A histidine set between two prolines in a loop is the most distinctive residue of this site, which belongs to a secreted protein from Streptomyces. The binder is an antibody Fv, with its heavy chain (HC) and light chain (LC) each numbered sequentially. All structures and binding effects here are judgments from a computer model, not measurements.

Target: MKKTVIAALGLALATGSLITAPTASAAQLGAASVDCDTWKSSGAPYTGYAKCTGMLPHPLEAAKVKVTCIDPRGNKWEIYGKAVGNGKTSSAKCSDNPNVGIYKVGVERVRL

Starting design: VH: EVTLKESGPALVKPTQTLTLTCTFSGFSLNTDATAVGWIRQPPGKALEWLANITFRDVKKYNPSLKNRLTISKDTSKNQVVLTMTNMDPVDTATYYCARIGDDGRMVWGQGTMVTVSS VL: DIQMTQSPSSLSASVGDRVTITCLASEDIDDYLAWYQQKPGKAPKLLIYAADKLESGVPSRFSGSGSGTDYTLTISSLQPEDFATYYCQQSQDVPFTFGGGTKVEIK

The predicted pose of the binder on its target:
Amino acid sequence: MKKTVIAALGLALATGSLITAPTASAAQLGAASVDCDTWKSSGAPYTGYAKCTGMLPHPLEAAKVKVTCIDPRGNKWEIYGKAVGNGKTSSAKCSDNPNVGIYKVGVERVRL
Amino acid sequence: EVTLKESGPALVKPTQTLTLTCTFSGFSLNTDATAVGWIRQPPGKALEWLANITFRDVKKYNPSLKNRLTISKDTSKNQVVLTMTNMDPVDTATYYCARIGDDGRMVWGQGTMVTVSS
Amino acid sequence: DIQMTQSPSSLSASVGDRVTITCLASEDIDDYLAWYQQKPGKAPKLLIYAADKLESGVPSRFSGSGSGTDYTLTISSLQPEDFATYYCQQSQDVPFTFGGGTKVEIK
Repeated sequence: MKKTVIAALGLALATGSLITAPTASAAQLGAASVDCDTWKSSGAPYTGYAKCTGMLPHPLEAAKVKVTCIDPRGNKWEIYGKAVGNGKTSSAKCSDNPNVGIYKVGVERVRL
Repeated sequence: EVTLKESGPALVKPTQTLTLTCTFSGFSLNTDATAVGWIRQPPGKALEWLANITFRDVKKYNPSLKNRLTISKDTSKNQVVLTMTNMDPVDTATYYCARIGDDGRMVWGQGTMVTVSS
Repeated sequence: DIQMTQSPSSLSASVGDRVTITCLASEDIDDYLAWYQQKPGKAPKLLIYAADKLESGVPSRFSGSGSGTDYTLTISSLQPEDFATYYCQQSQDVPFTFGGGTKVEIK
């Protein structure tokens, strides 16, 4: 399982919910660090997956898997899974054709 | 306790611009991770979502309304404002504002009836 | 846009009846579905969120079920105060869309 960490940065002076900078904190790490895992199925039909934690609750923040599919001739295209909220898994299947594989699995963050 | 209240004209003539104000309390659209939206309901018909604005000033609109909508907020007054241009009799409806919380849960205002007629 | 098809559009029932209302989404909405109750002249009131979670203060006779594209609201024993119109609403993606409503009337 390959992890993708997408840090949500609030640069803060102070404190809580604001996006400001410099002081206190859990804050250099920010608050609200988003951690995303991506993976793919072990066999055909090849499917990519993404799951993110540390997001604001749906519908304010969500994530969708971004799968780069590849055919035997090397042609590539991107597909997306549905946008899902914190702790849920997004998936996208490249094709029912077992000769279509996955070149890369990524994640795209979306916001309401 | 979260409350919202809609205000604006009860009667608008065709082609005019409608301006509605949502005044709310019990949360902050500045510091709380939340959103406010507008929904309308024509008499005897289904609910239709219009627009949302988030605490981060992200704005989303119902695409079927073809750029007729503008949403904004004044966080110092706890207000959200919706404008809708080129009103038509088919836009006659009760207009609601709502706070949109976790999992899309809505807390609604009482609604305001807007009639569009000559 | 995600279309929500709600059925039936109306029903007649007696106090004590079990009532079932169905919503079909045009695509998978991953349990981002809410059920609302609306009485004449009033704003909608949230009953169920996330497909099957009961909102605080809502009687336990209300329940939600389903997944993917198919969702159901059940009232296990209808009470006089339950005569109202019910709506489903998806929050998977904007535009948030509502079902056409189900009017529950006294038989």

That histidine is target His58, initially held by HC Asp103, LC Tyr32 and LC Ser91. Each mutant is built on and compared with the reference, meaning the best design so far.

The first mutant changes HC phenylalanine 55 to leucine, removing a CDR-H2 ring that rests on target Leu56. Predicted affinity decreases sharply. The model cannot place the mutant reliably, which suggests that the ring's contact matters in this particular setting.

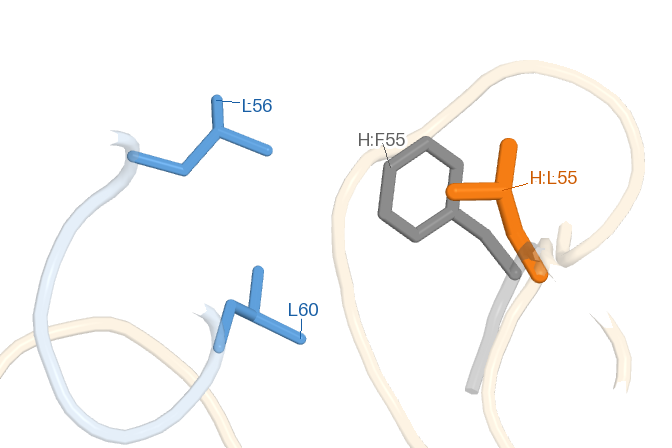
HC phenylalanine 55 to leucine, overlaid on the reference pose, with the old side chain gray, the new one orange, and target Leu56 and Leu60 blue. Each close-up shows one of several predicted models, with close polar atoms joined by dashes; a bond that most other predictions lack is treated as absent in the text.

Next, HC threonine 54 to methionine is paired with LC glutamate 27 to proline. The threonine sits against target Leu60 and Leu112, while the glutamate has no consistent partner. The pair is predicted to be harmful. Met54 only grazes target Leu60, Arg111 and Leu112, and Pro27 makes no lasting contact. Looser packing may outweigh new hydrogen bonds to target Arg111 and His58, but neither replacement is tested alone.

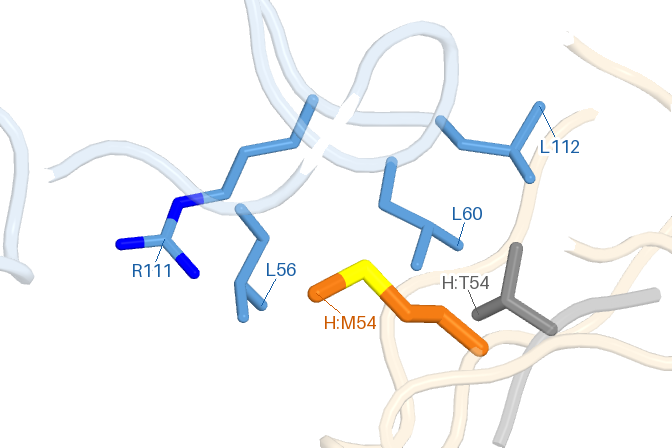
HC threonine 54 to methionine, with target Leu56, Leu60, Arg111 and Leu112.

LC tyrosine 32 to aspartate replaces a CDR-L1 residue that lies against target His58 and hydrogen-bonds to the Gly85 backbone. This is predicted to be very harmful. No dependable pose emerges, probably because a short carboxylate can neither cover the histidine nor stand in for the hydroxyl.

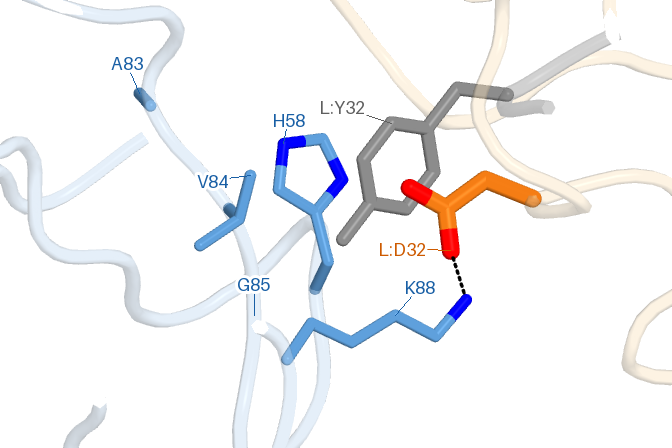
LC tyrosine 32 to aspartate, with target His58, Val84, Gly85 and Lys88.

In CDR-H1, HC threonine 34 to leucine alters a residue that just brushes target Leu60. Predicted affinity decreases steeply, and the binding geometry becomes uncertain. So faint a contact does not explain the loss, though the threonine may help shape its loop.

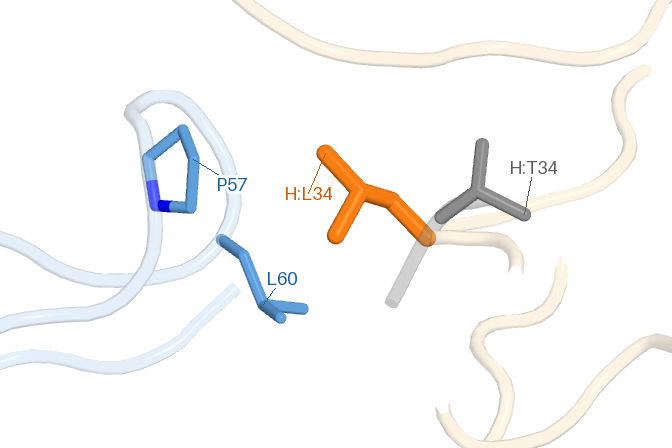
HC threonine 34 to leucine, with target Pro57 and Leu60.

Next door, HC alanine 33 to phenylalanine enlarges a side chain touching target Leu56. The replacement is predicted to be harmful. Phe33 keeps that contact, but HC Thr54 and LC Phe96 both lose target Leu112, so the ring may push the partners out of register.

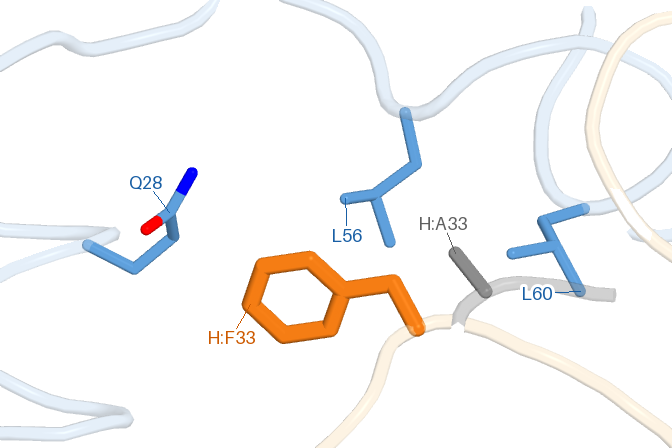
HC alanine 33 to phenylalanine, with target Gln28, Leu56 and Leu60.

HC threonine 54 to isoleucine revisits the CDR-H2 position beside target Leu60 and Leu112. Predicted affinity decreases, and the complex has no well-defined arrangement. Together with the methionine mutant, this hints that the position prefers threonine's small size or its hydroxyl.

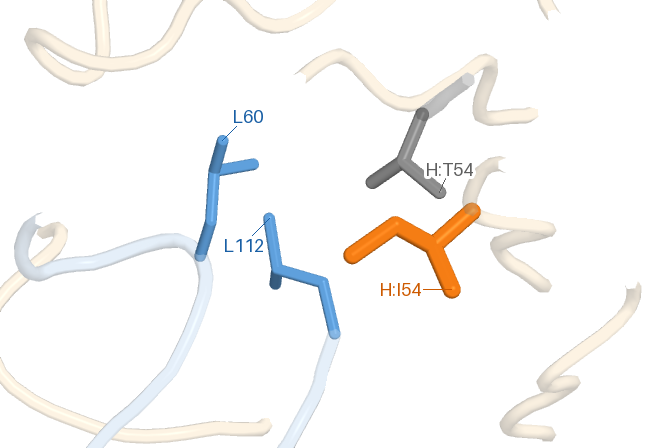
HC threonine 54 to isoleucine, with target Leu60 and Leu112.

Another mutant combines HC arginine 56 to leucine with LC aspartate 30 to glutamine. The arginine forms a salt bridge with target Glu61 but lies near the like-charged target Arg111, and the aspartate pairs with target Lys88. Predicted affinity increases, and both replacements enter the reference. HC Leu56 meets target Leu29, and LC Gln30 lies along target Lys82 and Val84. HC Val58 gains target Arg111 and LC Gln92 gains Lys82, while HC Ala33 and LC Asp28 lose packing. Less repulsion and new packing plausibly repay the lost salt bridges, though the credit cannot be divided.

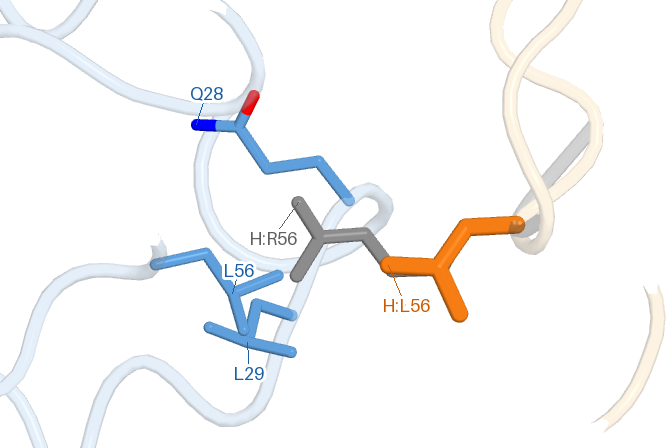
HC arginine 56 to leucine, with the earlier binder overlaid on the new pose near target Gln28, Leu29 and Leu56.

On this reference, HC aspartate 102 to serine comes with LC glutamine 30 to aspartate. The CDR-H3 aspartate touches target Pro57, and the glutamine touches target Lys82 and Val84. The combination is predicted to be harmful. Ser102 only skims target Pro57 and His58, Asp30 makes a backbone hydrogen bond to target Lys88 without restoring the salt bridge, and LC Ser91 loses its bond to His58. Thinner packing at either position could be responsible.

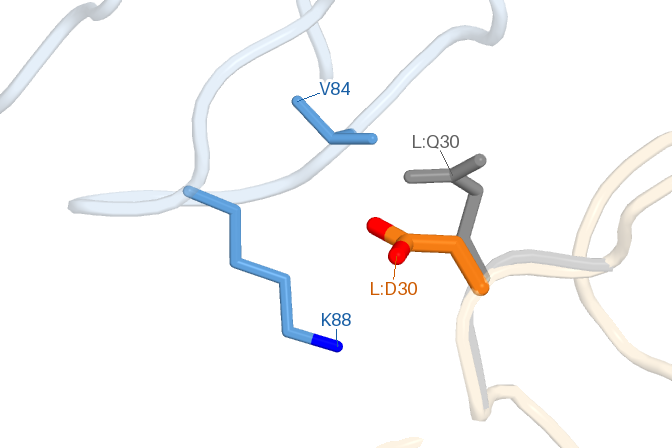
LC glutamine 30 to aspartate, with the earlier binder overlaid on the new pose near target Val84 and Lys88.

LC glutamate 27 to tryptophan replaces a residue that, in the current reference, forms a salt bridge with target Lys82. Here predicted affinity decreases. The indole leans on Lys82, while LC Gln92 stops packing against it. This lysine seems better served by an opposite charge than by a bulky ring.

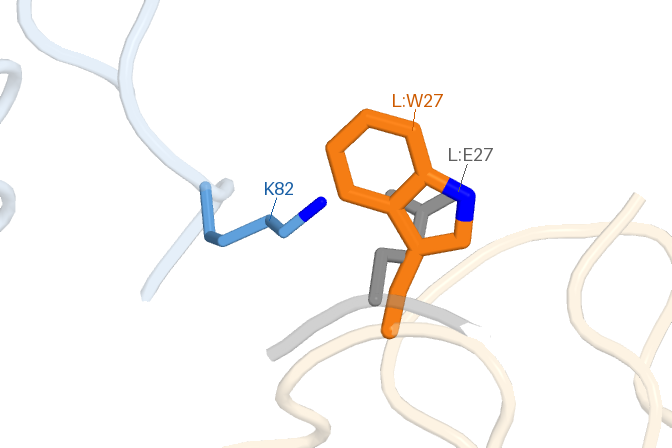
LC glutamate 27 to tryptophan, with target Lys82.

In CDR-L3, LC glutamine 92 to leucine removes an amide that contacts target Lys82 and hydrogen-bonds to the Ala83 backbone. It is predicted to be harmful. Leu92 touches target Lys82 and Val84, and its backbone bonds to His58. LC Gln30 and Tyr32 gain contacts with target Lys88, although Gln30 leaves Lys82. The gains apparently cannot make up for the missing Ala83 bond.

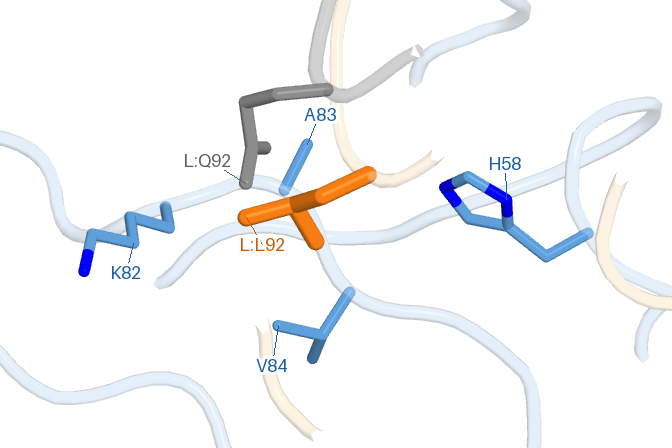
LC glutamine 92 to leucine, with target His58, Lys82, Ala83 and Val84.

HC leucine 56 to valine shortens the side chain that reaches target Leu29. The change is predicted to be harmless but brings no clear gain, so the reference keeps leucine. Val56 has no regular target contact, suggesting that the Leu29 contact is worth little and that avoiding arginine here may matter more.

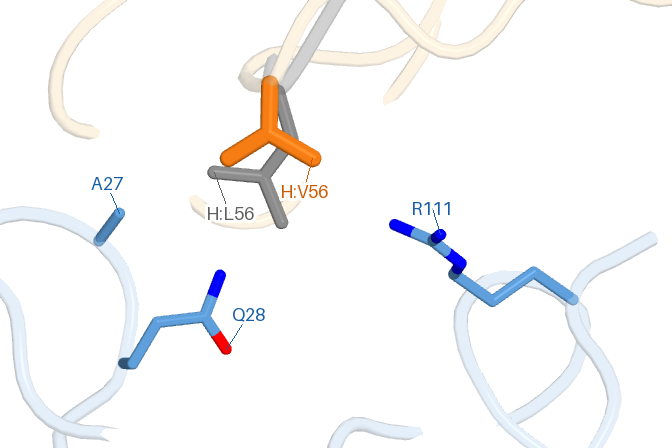
HC leucine 56 to valine, with the earlier binder overlaid on the new pose near target Ala27, Gln28 and Arg111.

HC glycine 101 to tyrosine adds a ring where CDR-H3 lightly touches target His58 and Pro59. A large decrease in predicted affinity follows. The model finds no convincing placement, perhaps because the ring has no room or the loop needs glycine's backbone freedom.

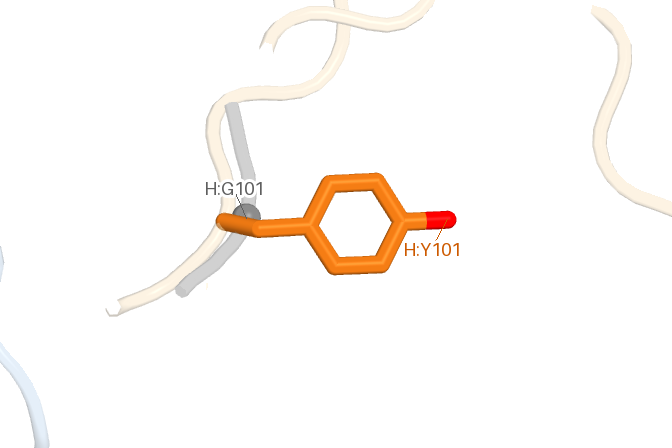
HC glycine 101 to tyrosine, overlaid on the reference pose, with no target residue near enough to draw.

LC aspartate 28 to methionine is then combined with LC glutamine 92 to leucine. The aspartate hardly reaches target Lys82, whereas the glutamine engages both Lys82 and the Ala83 backbone. This mutant is predicted to be very harmful, and its pose is unresolved. It fares worse than Leu92 alone, so removing a negative charge near the lysine may add to the cost.

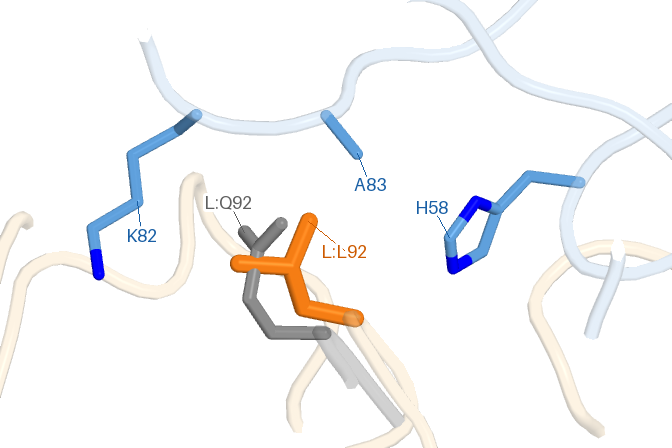
LC glutamine 92 to leucine, overlaid on the reference pose near target His58, Lys82 and Ala83.

HC phenylalanine 55 to leucine comes up again, with the ring now resting on target Leu56 and Leu60. It is predicted to be helpful and joins the reference. Leu55 contacts target Ala26, Leu29 and Leu60, while HC Ala33 gains target Pro57 and HC Leu56 gains target Leu56. The same replacement fares very badly in the starting design, so its effect appears to depend on HC Leu56, LC Gln30 or both. One plausible reading is that two adjacent leucines settle together into this nonpolar patch.

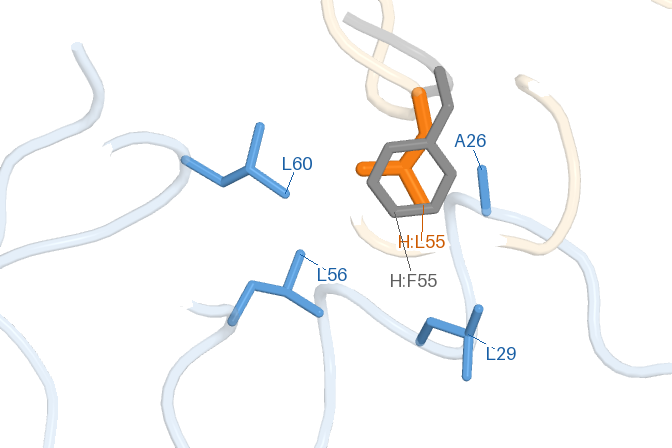
HC phenylalanine 55 to leucine, with target Ala26, Leu29, Leu56 and Leu60.

LC glutamine 92 to isoleucine puts a beta-branched side chain in place of the amide that lies against target Lys82 and bonds to the Ala83 backbone. Predicted affinity decreases greatly. Ile92 still touches Lys82 but has no bond to Ala83. LC Asp28 loses a backbone hydrogen bond to target Lys82, and LC Gln30 slips off Lys82 and Val84 to bond with the Thr89 backbone, while LC Tyr32 picks up target Lys88. Branching so close to the backbone may displace CDR-L1, compounding the loss of the amide.

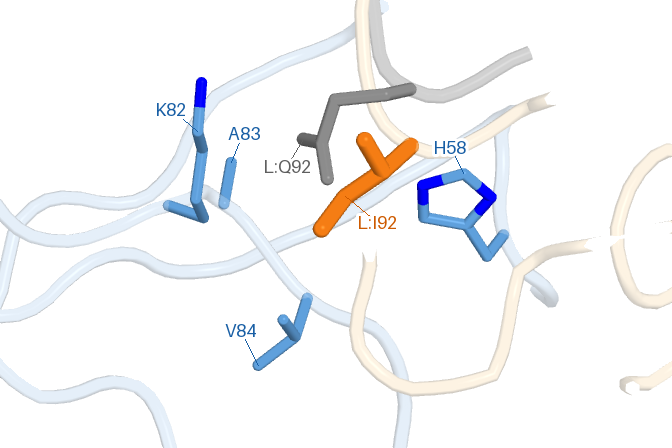
LC glutamine 92 to isoleucine, with target His58, Lys82, Ala83 and Val84.

HC asparagine 30 to glutamate changes a CDR-H1 residue whose backbone hydrogen-bonds to that of target Ala26. Predicted affinity increases, and the replacement is kept. Glu30 has no persistent contact with the target, so the contacts leave this gain unexplained.

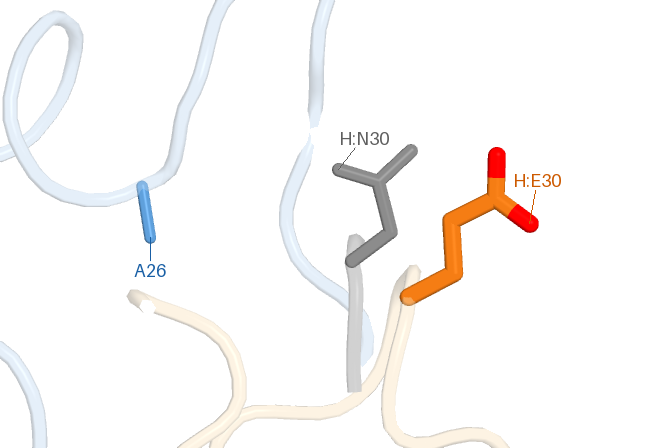
HC asparagine 30 to glutamate, with target Ala26.

This last mutant is the best design overall, carrying HC Glu30, Leu55 and Leu56 along with LC Gln30. It is predicted to bind far better than the starting design, though the model is only moderately sure of its interface.

Final design: VH: EVTLKESGPALVKPTQTLTLTCTFSGFSLETDATAVGWIRQPPGKALEWLANITLLDVKKYNPSLKNRLTISKDTSKNQVVLTMTNMDPVDTATYYCARIGDDGRMVWGQGTMVTVSS VL: DIQMTQSPSSLSASVGDRVTITCLASEDIQDYLAWYQQKPGKAPKLLIYAADKLESGVPSRFSGSGSGTDYTLTISSLQPEDFATYYCQQSQDVPFTFGGGTKVEIK

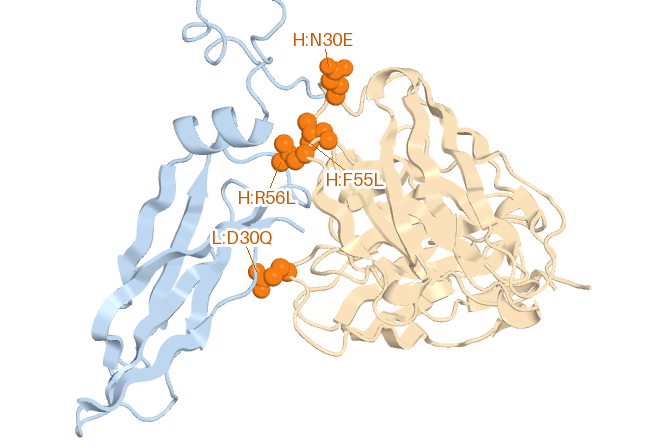
The whole final complex, with the target pale blue, the binder pale orange, and the side chains that differ from the start as orange spheres.

The predictions favor a binder that holds the target loop from Pro57 to Pro59 with both chains. LC Tyr32 offers target His58 an aromatic ring and the Gly85 backbone a hydrogen bond, and HC Asp103 bonds to His58 backbone to backbone. HC Ala33 and Asp102 meet target Pro57, while HC Ile100 and LC Phe96 meet Pro59.

Along target Lys82 to Val84, the model prefers long polar side chains: an acid at LC 27 for the lysine, and glutamines at LC 30 and 92 that can both pack and hydrogen-bond. Around target Leu56, Leu60 and Arg111, it favors threonine at HC 54 and an uncharged aliphatic residue at HC 56, with leucine at HC 55 helping only once HC Leu56 and LC Gln30 are present. Glutamate at HC 30 is also favored, for no visible reason. The changes the predictions warn against are added bulk at HC 33, 34, 54 and 101, aspartate in place of LC Tyr32, tryptophan at LC 27, and a branched hydrophobic side chain at LC 92.